The site to be covered on this target, an elongation factor G-binding protein's C-terminal treble-clef zinc-finger domain-containing protein, is chemically mixed. It offers strand backbone that can take hydrogen bonds, aliphatic side chains that are best kept from water, and loops carrying arginines. A 65-residue minibinder has to meet all of these while holding its own fold together.

The target sequence: MNPLTEKQIRASFVNATRREATQATLPDLAEPAWDRLDYLGWQDRRAPLSAYVVLELDGAPTGVLLRASAAPASGRRRKALCAWCRDLASVGAMLYVARRGGASGRAGNTIGTLVCEDFSCSRNTRRPPTSAESGTGIEAIADQVVAERIAGLRERSTQFVRDVLATS

The starting binder: RRENLLKELERTFEYLKKHAAGKPVPITAKGLSKSEKREVKEFFERKLADEPIPGLTISFFFPDN

Computed backbone of the complex, before any changes:
């Protein structure tokens, strides 16, 4: 994705109040490999239950404020298939919950998604396929498998953001 | 009344464990109080932390009364 500025990120949130957008703790924007990212996601280091995702929707940066769900009773987060990248999350899957935009969110409507806790989806989709996944190990087929994973990640993450904006 | 809500939520969660298929799952109910809406969301958040359902997206939709 194109590199984002702090101003672009803070202006992009569709389900945050002005105060929430202003008070968000951003990551170091020089650190991401932007050309290998399909979305920017991070946990707020000053507010451990707050997280954020920013992606391109219809040609514009569009951000969503997320809340991390409660820790499991066992204290250990279980691995599960990510709803966006469809990979088994290496550090565990987190149920992140977004308040819907506008009046719907004020009525208490939310949408939650079980995704990589560390927002590693773009890395996971770009890992080399196994022979079982590509069927042969041929490099051209492996590239097609990776391209399909990336397309699926973009489709499903973008659809989540559209669902946050949906009025019904 | 509250016991009936919890029983229904347990049934719904067991159904989701067996039948979730990668589509967003709507959880909707009419006539819930603010505290009941919070209870429903907290129930599923707690259950999913302990027993994650692969690839789940879950939508909580409480229509205006």
């Amino acid at each position: 994705m194109n590199p984002l500025t702090e101003k672009q990120i803070r202006a992009s949130f569709v389900n945050a109040t002005r105060r929430e957008a202003t008070q968000a703790t951003l990551p170091d924007l020089a650190e991401p490999a932007w050309d290998r990212l399909d979305y920017l996601g991070w946990q707020d280091r000053r507010a451990p239950l707050s997280a954020y995702v920013v992606l391109e929707l219809d040609g514009a940066p569009t951000g969503v404020l997320l809340r991390a769900s409660a820790a499991p009773a066992s204290g250990r987060r279980r691995k599960a298939l990510c709803a966006w990248c469809r990979d088994l999350a290496s550090v565990g899957a987190m149920l992140y919950v977004a308040r819907r935009g506008g009046a719907s969110g004020r009525a208490g409507n939310t949408i939650g998604t079980l995704v990589c806790e560390d927002f590693s989806c773009s890395r996971n989709t770009r890992r080399p396929p196994t022979s079982a996944e590509s069927g042969t190990g041929i490099e051209a087929i492996a590239d097609q498998v990776v391209a399909e994973r990336i397309a699926g990640l973009r489709e499903r993450s973008t659809q989540f953001v559209r669902d946050v904006l949906a009025t019904s | 009344r509250r016991e009936n809500l919890l029983k229904e939520l347990e049934r719904t969660f067991e159904y989701l464990k067996k039948h979730a298929a990668g589509k967003p799952v709507p959880i909707t109910a009419k006539g819930l109080s603010k505290s009941e809406k919070r209870e429903v969301k907290e129930f599923f958040e707690r259950k999913l932390a302990d027993e994650p359902i692969p690839g789940l997206t879950i939508s909580f939709f409480f229509p205006d009364n």

Every structure and outcome here is a computational prediction, and none is a measurement.

At the outset, the binder's second helix lies against target Leu95 and Val97, with binder Glu45 forming a salt bridge to target Arg67. A loop then runs past target Leu81 into the binder's second strand, which pairs with the target's backbone from Thr110 to Leu114. Each variant is made from, and compared with, the best design so far, the baseline.

The first swap is p.Leu56His, in the binder loop, where leucine shares a backbone hydrogen bond with target Leu114. The variant ranks lower and has no dependable placement on the target. Histidine could offer the same backbone bond, so its polar ring may be a poor substitute in the surrounding packing.

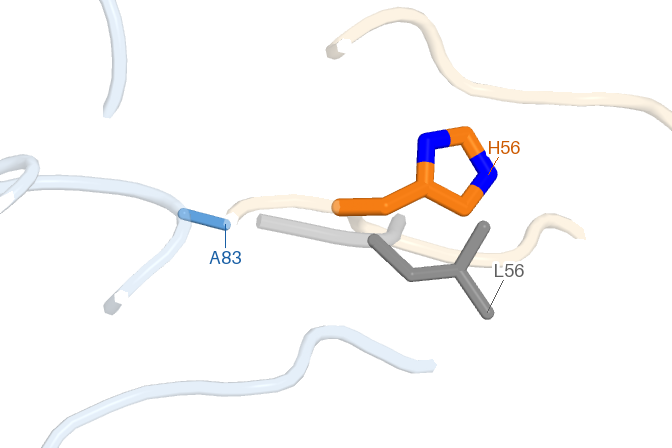
The p.Leu56His swap overlaid on the baseline pose near target Ala83, with the old side chain gray, the new one orange and target residues blue. In every panel, a dashed line is a polar contact in that particular model; some don't hold up in repeat predictions, and the text doesn't count them.

In p.Ile58Phe, the binder residue being replaced sits in the second strand, bonding to the backbone of target Gly112 and resting against it. This swap is predicted to be harmful, and the docking becomes uncertain. A glycine lets a partner come close, and the space there may suit isoleucine's shape better than a rigid ring.

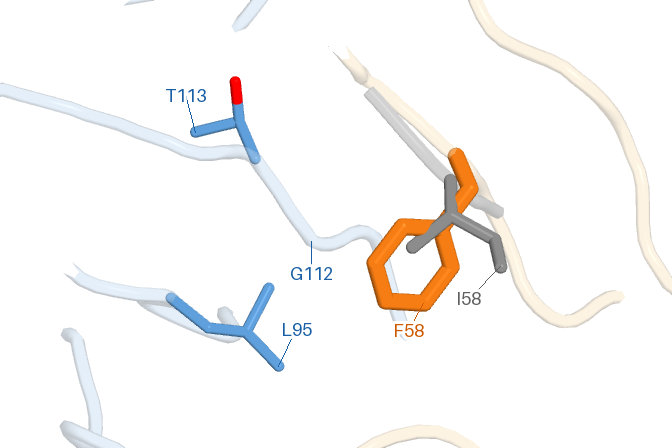
The p.Ile58Phe swap with target Leu95, Gly112 and Thr113.

Further along that strand, p.Phe60Asp replaces a residue whose backbone bonds to target Thr110. It is inferior by the score, with no settled binding mode. Aspartate is charged and a poor strand former, and either property could weaken the pairing.

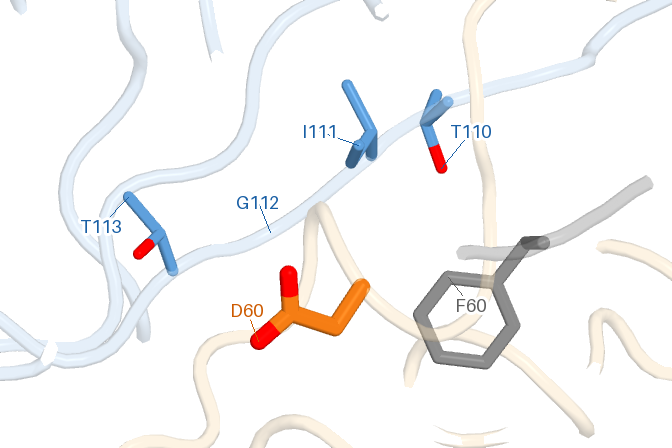
The p.Phe60Asp swap overlaid on the baseline pose beside target Thr110 through Thr113.

The double swap p.Phe60Tyr/p.Phe61Leu alters the same position and its neighbor, whose ring lies against target Asn109 and Ser168. The pair ranks lower and cannot be placed reliably. The added hydroxyl and the lost ring arrive together, so neither can be singled out.

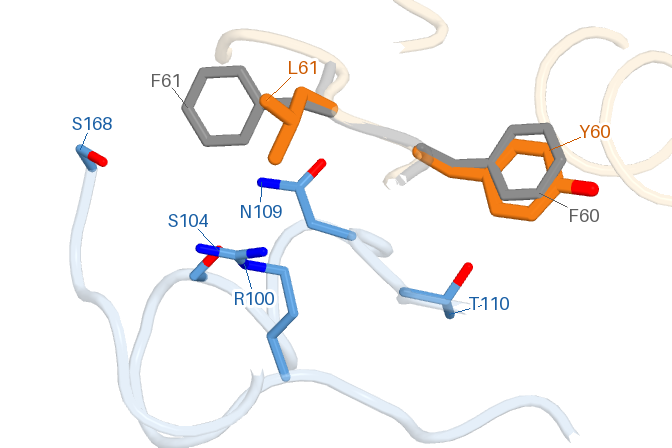
The p.Phe60Tyr/p.Phe61Leu swaps with target Arg100, Asn109, Thr110 and Ser168.

On the second helix, p.Leu48Lys changes a side chain that leans on target Leu95. The prediction is that this is harmful, and no clear pose emerges. Pressing a charge against a leucine probably costs hydration with nothing to repay it.

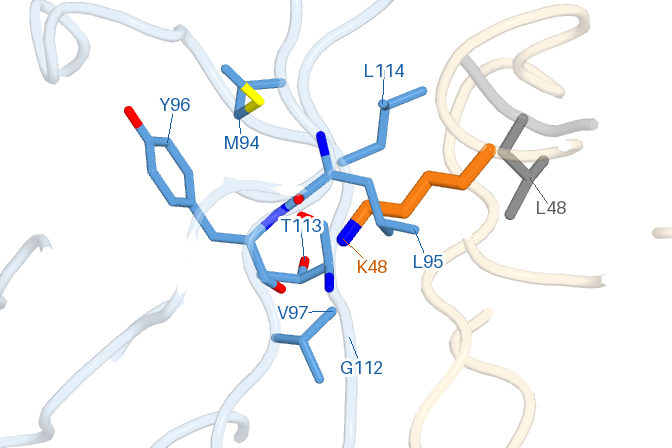
The p.Leu48Lys swap overlaid on the baseline pose near target Leu95, Val97 and Leu114.

With p.Glu45Asp/p.Ile53Leu, two conservative swaps come at once. Binder Glu45 pairs with target Arg67 and touches Leu95 and Val97, while binder Ile53 only grazes target Leu114. The variant is inferior by the score and its position is unresolved. A shorter acid might fail to reach the arginine, though the reshaped loop residue could equally be responsible.

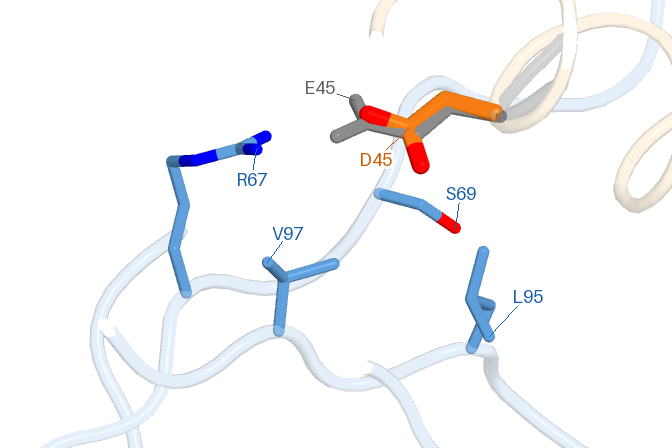
The p.Glu45Asp half of the pair, overlaid on the baseline pose with target Arg67, Ser69, Leu95 and Val97.

The swap p.Phe61Asn removes the binder ring that rests on target Asn109 and Ser168. It ranks far higher and becomes the baseline. Asn61 hydrogen-bonds to target Arg100, binder Phe62 now lies against target Gly108, and binder Thr57 loses touch with target Ile111. This corner of the target is polar, and a small amide plausibly suits it better than a large hydrophobic ring.

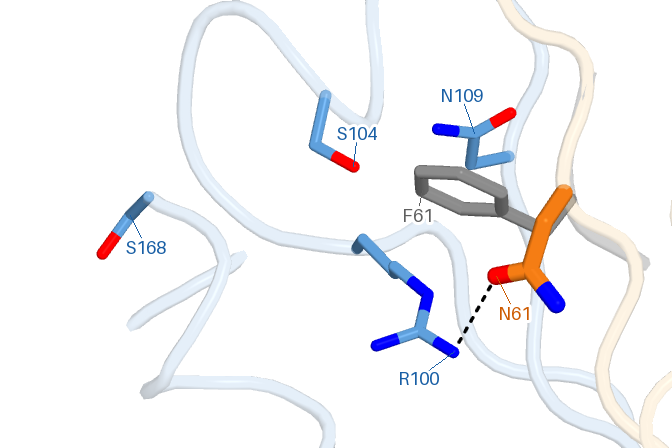
The p.Phe61Asn swap with target Arg100, Ser104, Asn109 and Ser168.

Back in the loop, p.Gly55Ala adds a methyl to a residue that meets target Leu81 through a backbone hydrogen bond. This is predicted to be helpful, and it is carried forward alongside Asn61. The bond survives, and the alanine now nestles against target Leu81 and Arg86. It probably fills a small gap and may also stiffen the loop.

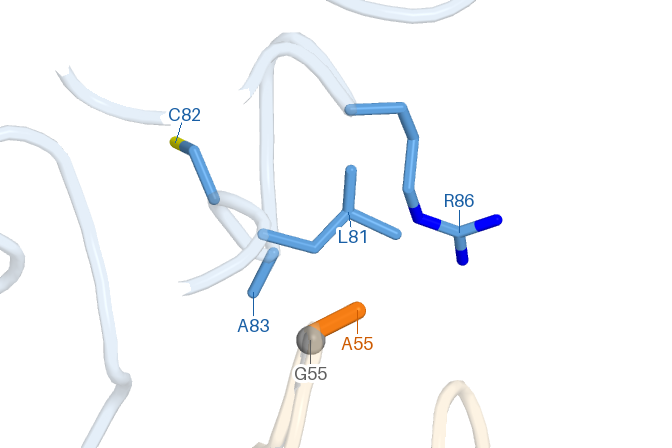
The p.Gly55Ala swap with target Leu81, Cys82, Ala83 and Arg86.

Next, p.Phe60Leu puts an aliphatic side chain on the binder residue paired with target Thr110. The variant ranks far lower, without a trustworthy pose. The original contact runs through the backbone, so it does not explain the drop.

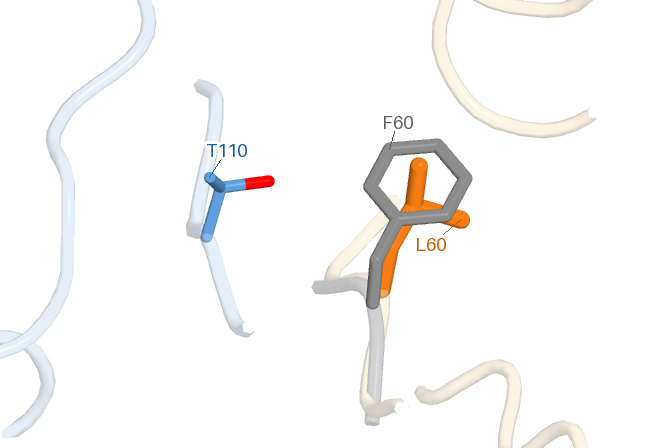
The p.Phe60Leu swap overlaid on the baseline pose beside target Thr110.

In p.Leu48Gln, the helix leucine touching target Leu95 gives way to a neutral amide. By the score this is far inferior, and the binder finds no definite seat. Taken with lysine, the result suggests that polarity itself is unwelcome here, whether charged or not.

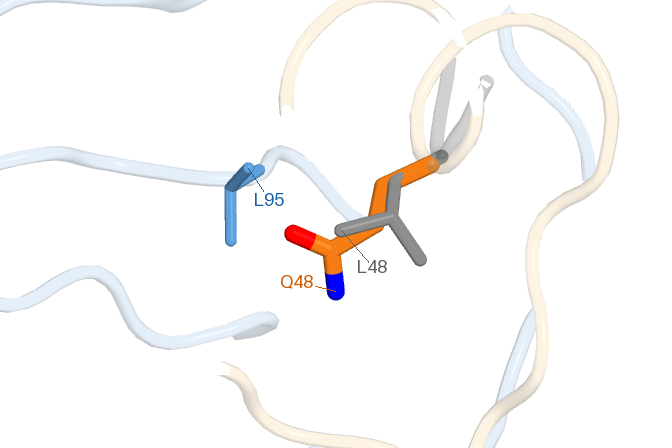
The p.Leu48Gln swap overlaid on the baseline pose beside target Leu95.

The swap p.Ile53Val trims one carbon from the loop residue that brushes target Leu114. It is predicted to be very harmful. Valine keeps the same marginal contact, so the interface offers no explanation, although the lost carbon may support the binder's own packing.

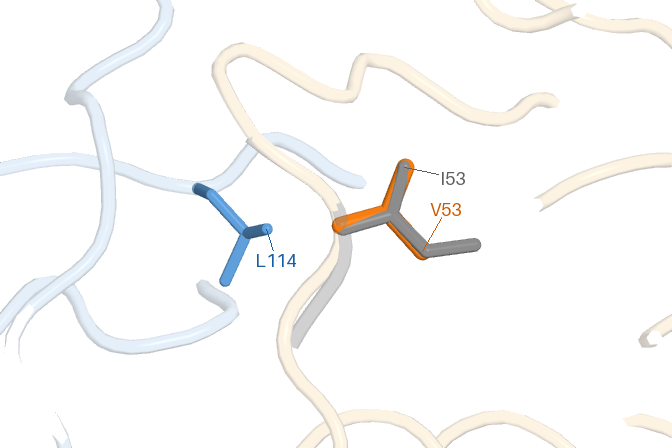
The p.Ile53Val swap with target Leu114.

With p.Ile58Leu, the strand residue that bonds to and covers target Gly112 keeps its size but changes its branching. The variant ranks far lower, and its docking is unreliable. Since phenylalanine also fell short, hydrophobicity alone seems insufficient. Isoleucine's beta branch favors strand geometry and may set the fit.

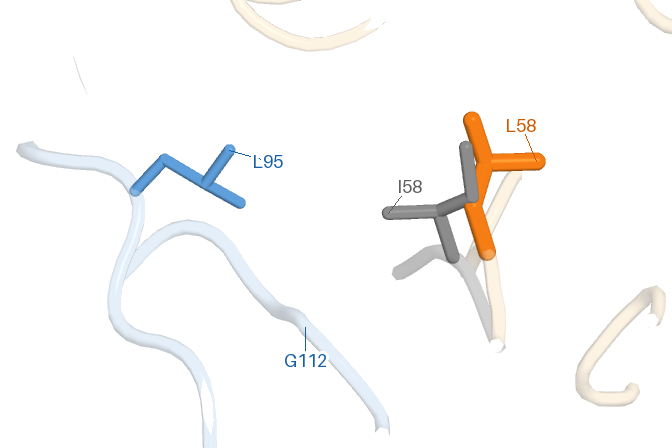
The p.Ile58Leu swap with target Leu95 and Gly112.

The pair p.Ile58Phe/p.Asn61Asp changes both the residue over target Gly112 and the amide bonded to target Arg100. It proves far inferior by the score, with no convincing complex. An acid might be expected to suit an arginine, but Phe58 was already unfavorable alone, so this says little about aspartate.

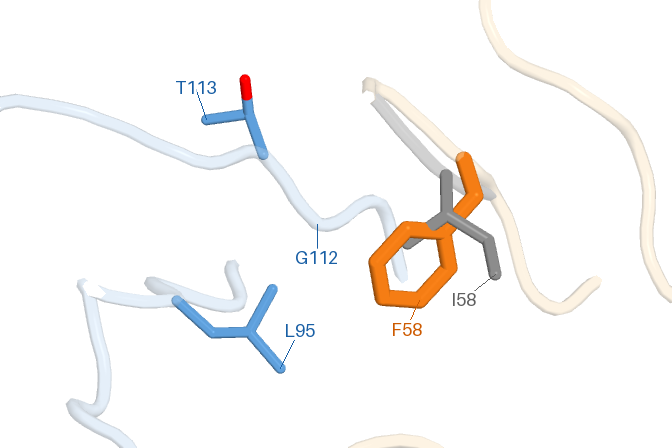
The p.Ile58Phe half of the pair with target Leu95, Gly112 and Thr113.

In the loop, p.Pro54Asp/p.Leu56Tyr replaces a proline resting on target Leu81 and the leucine bonded to the backbone of target Leu114. Together they rank far lower and leave the pose undefined. Lost proline rigidity, a charge beside a leucine and a bulky polar ring are all possible causes that cannot be separated here.

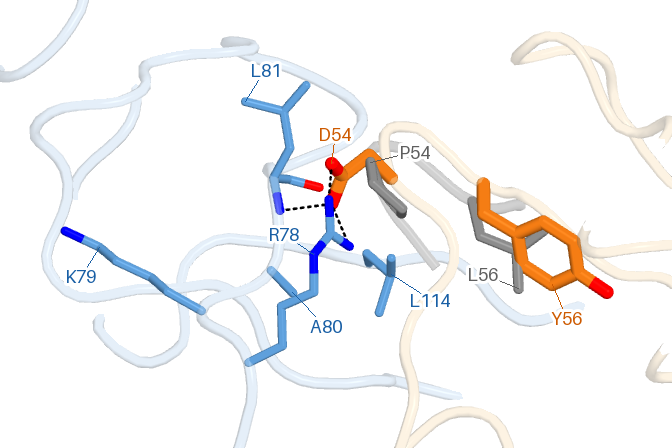
The p.Pro54Asp/p.Leu56Tyr swaps with target Arg78, Ala80, Leu81 and Leu114.

The swap p.Ala55Phe enlarges the binder side chain that sits against target Leu81 and Arg86. The predicted effect is strongly harmful, and no firm placement remains. The gap apparently has room for a methyl but not for a benzyl group.

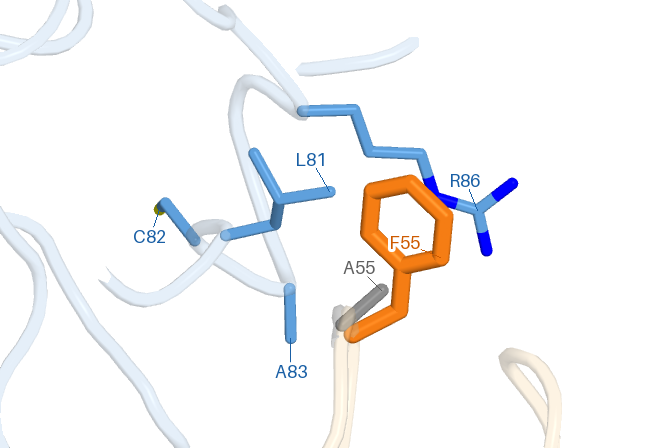
The p.Ala55Phe swap with target Leu81, Cys82, Ala83 and Arg86.

On the binder's first strand, p.Pro26Arg changes a residue with no consistent target contact. The variant is superior by the score and joins the baseline. Arg26 lies close to target Arg100, a like charge, so the contacts do not account for the gain. Removing proline restores a backbone NH and may improve the binder's own strand.

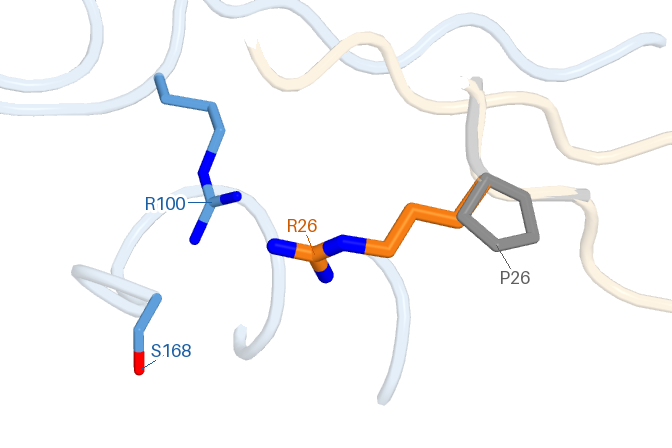
The p.Pro26Arg swap with target Arg100 and Ser168.

On this baseline, p.Phe60Leu is tried again at the residue paired with target Thr110. Now it is predicted to be harmless, ranking about level, and Phe60 stays. Leucine keeps the backbone bond, binder Lys41 gains a contact with target Gly108, and binder Ser59 loses one with target Ile111. The two leucine variants differ only at position 26, so Arg26 may make the fold more forgiving, and the ring is evidently not always required.

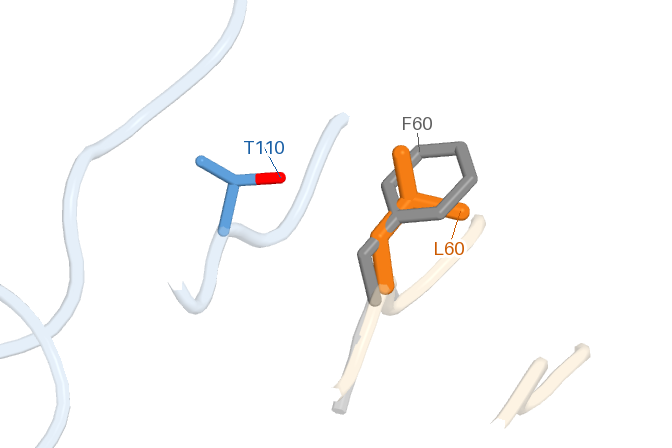
The p.Phe60Leu swap with target Thr110.

With p.Pro52Lys, the loop gives up a proline lying against target Arg78, Ala80 and Leu114. This ranks far lower, and the binding mode is no longer clear. Lysine probably loosens the loop, and it brings a positive charge toward an arginine-rich stretch of the target.

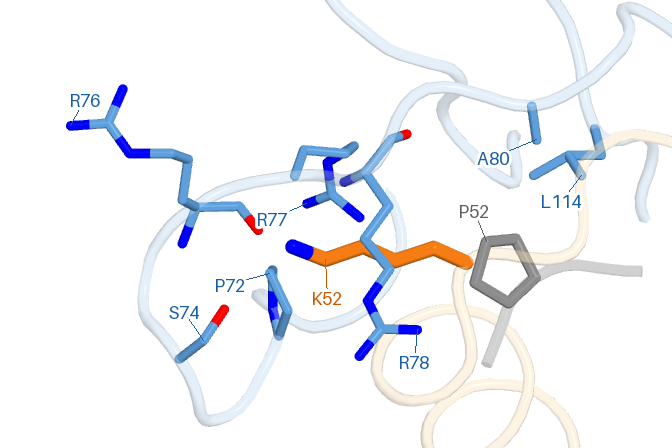
The p.Pro52Lys swap overlaid on the baseline pose near target Arg76, Arg78, Ala80 and Leu114.

The pair p.Leu48Ile/p.Ala49Trp alters adjacent helix residues, which touch target Leu95 and Pro72 respectively. It ranks higher, and both swaps are kept. Ile48 still meets Leu95, while Trp49 spreads against target Ala70 and Arg76. Binder Asp50 loses its hydrogen bond to the backbone of target Ala73, and binder Pro52 lets go of target Leu114. An indole against an arginine is favorable chemistry, and isoleucine keeps position 48 nonpolar, but neither swap can be credited alone.

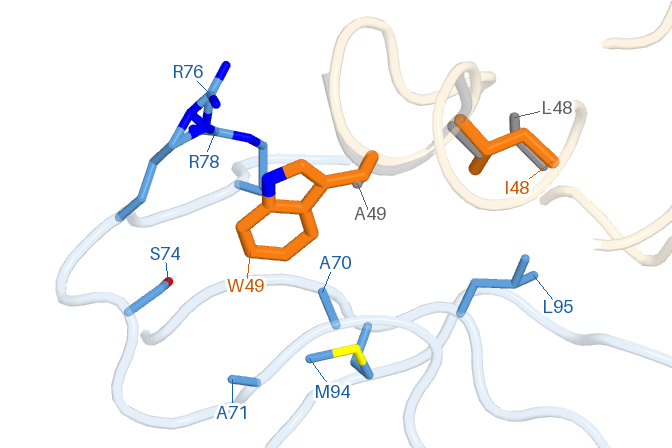
The p.Leu48Ile/p.Ala49Trp swaps with target Ala70, Arg76, Arg78 and Leu95.

That variant is the best of the run. It carries Arg26, Ile48, Trp49, Ala55 and Asn61, ranks far higher than the start, and has a confidently predicted interface.

Its sequence: RRENLLKELERTFEYLKKHAAGKPVRITAKGLSKSEKREVKEFFERKIWDEPIPALTISFNFPDN

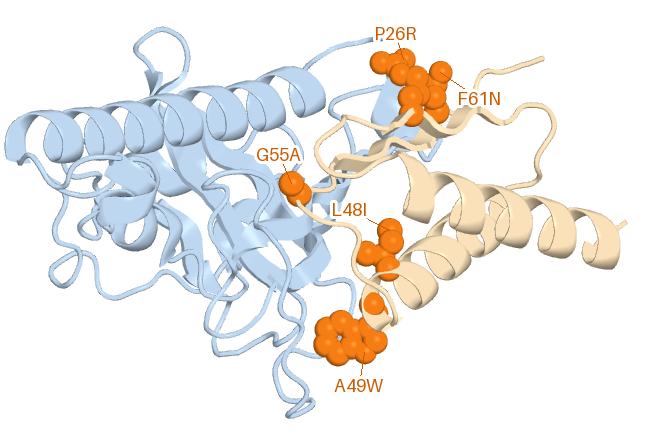
The whole final complex, with the target pale blue, the binder pale orange and the side chains that differ from the start as orange spheres.

The predictions favor a binder built on backbone pairing, with positions 55, 56, 58 and 60 bonded to target Leu81, Leu114, Gly112 and Thr110. Side chains still matter along that stretch. Alanine is preferred at 55, leucine at 56 and isoleucine at 58, while 60 does best with phenylalanine, or leucine in the right background. Position 61 favors a small neutral amide, although its bond to target Arg100 is not among the final model's contacts. The loop is best left with Pro52, Ile53 and Pro54, and position 26 does better with arginine than proline.

On the helix, the favored arrangement is an aliphatic residue at 48 against target Leu95, with tryptophan at 49 against target Ala70 and Arg76 as its tested companion. In the final model, binder Glu45 and Asp50 form salt bridges to target Arg67 and Arg76, and binder Lys37 and Lys41 bond to the backbone of target Ala107 and Gly108. The predictions argue against polar residues at 48, lysine at 52, a large ring at 55, histidine at 56, aspartate at 60, and even modest reshaping of the isoleucines at 53 and 58.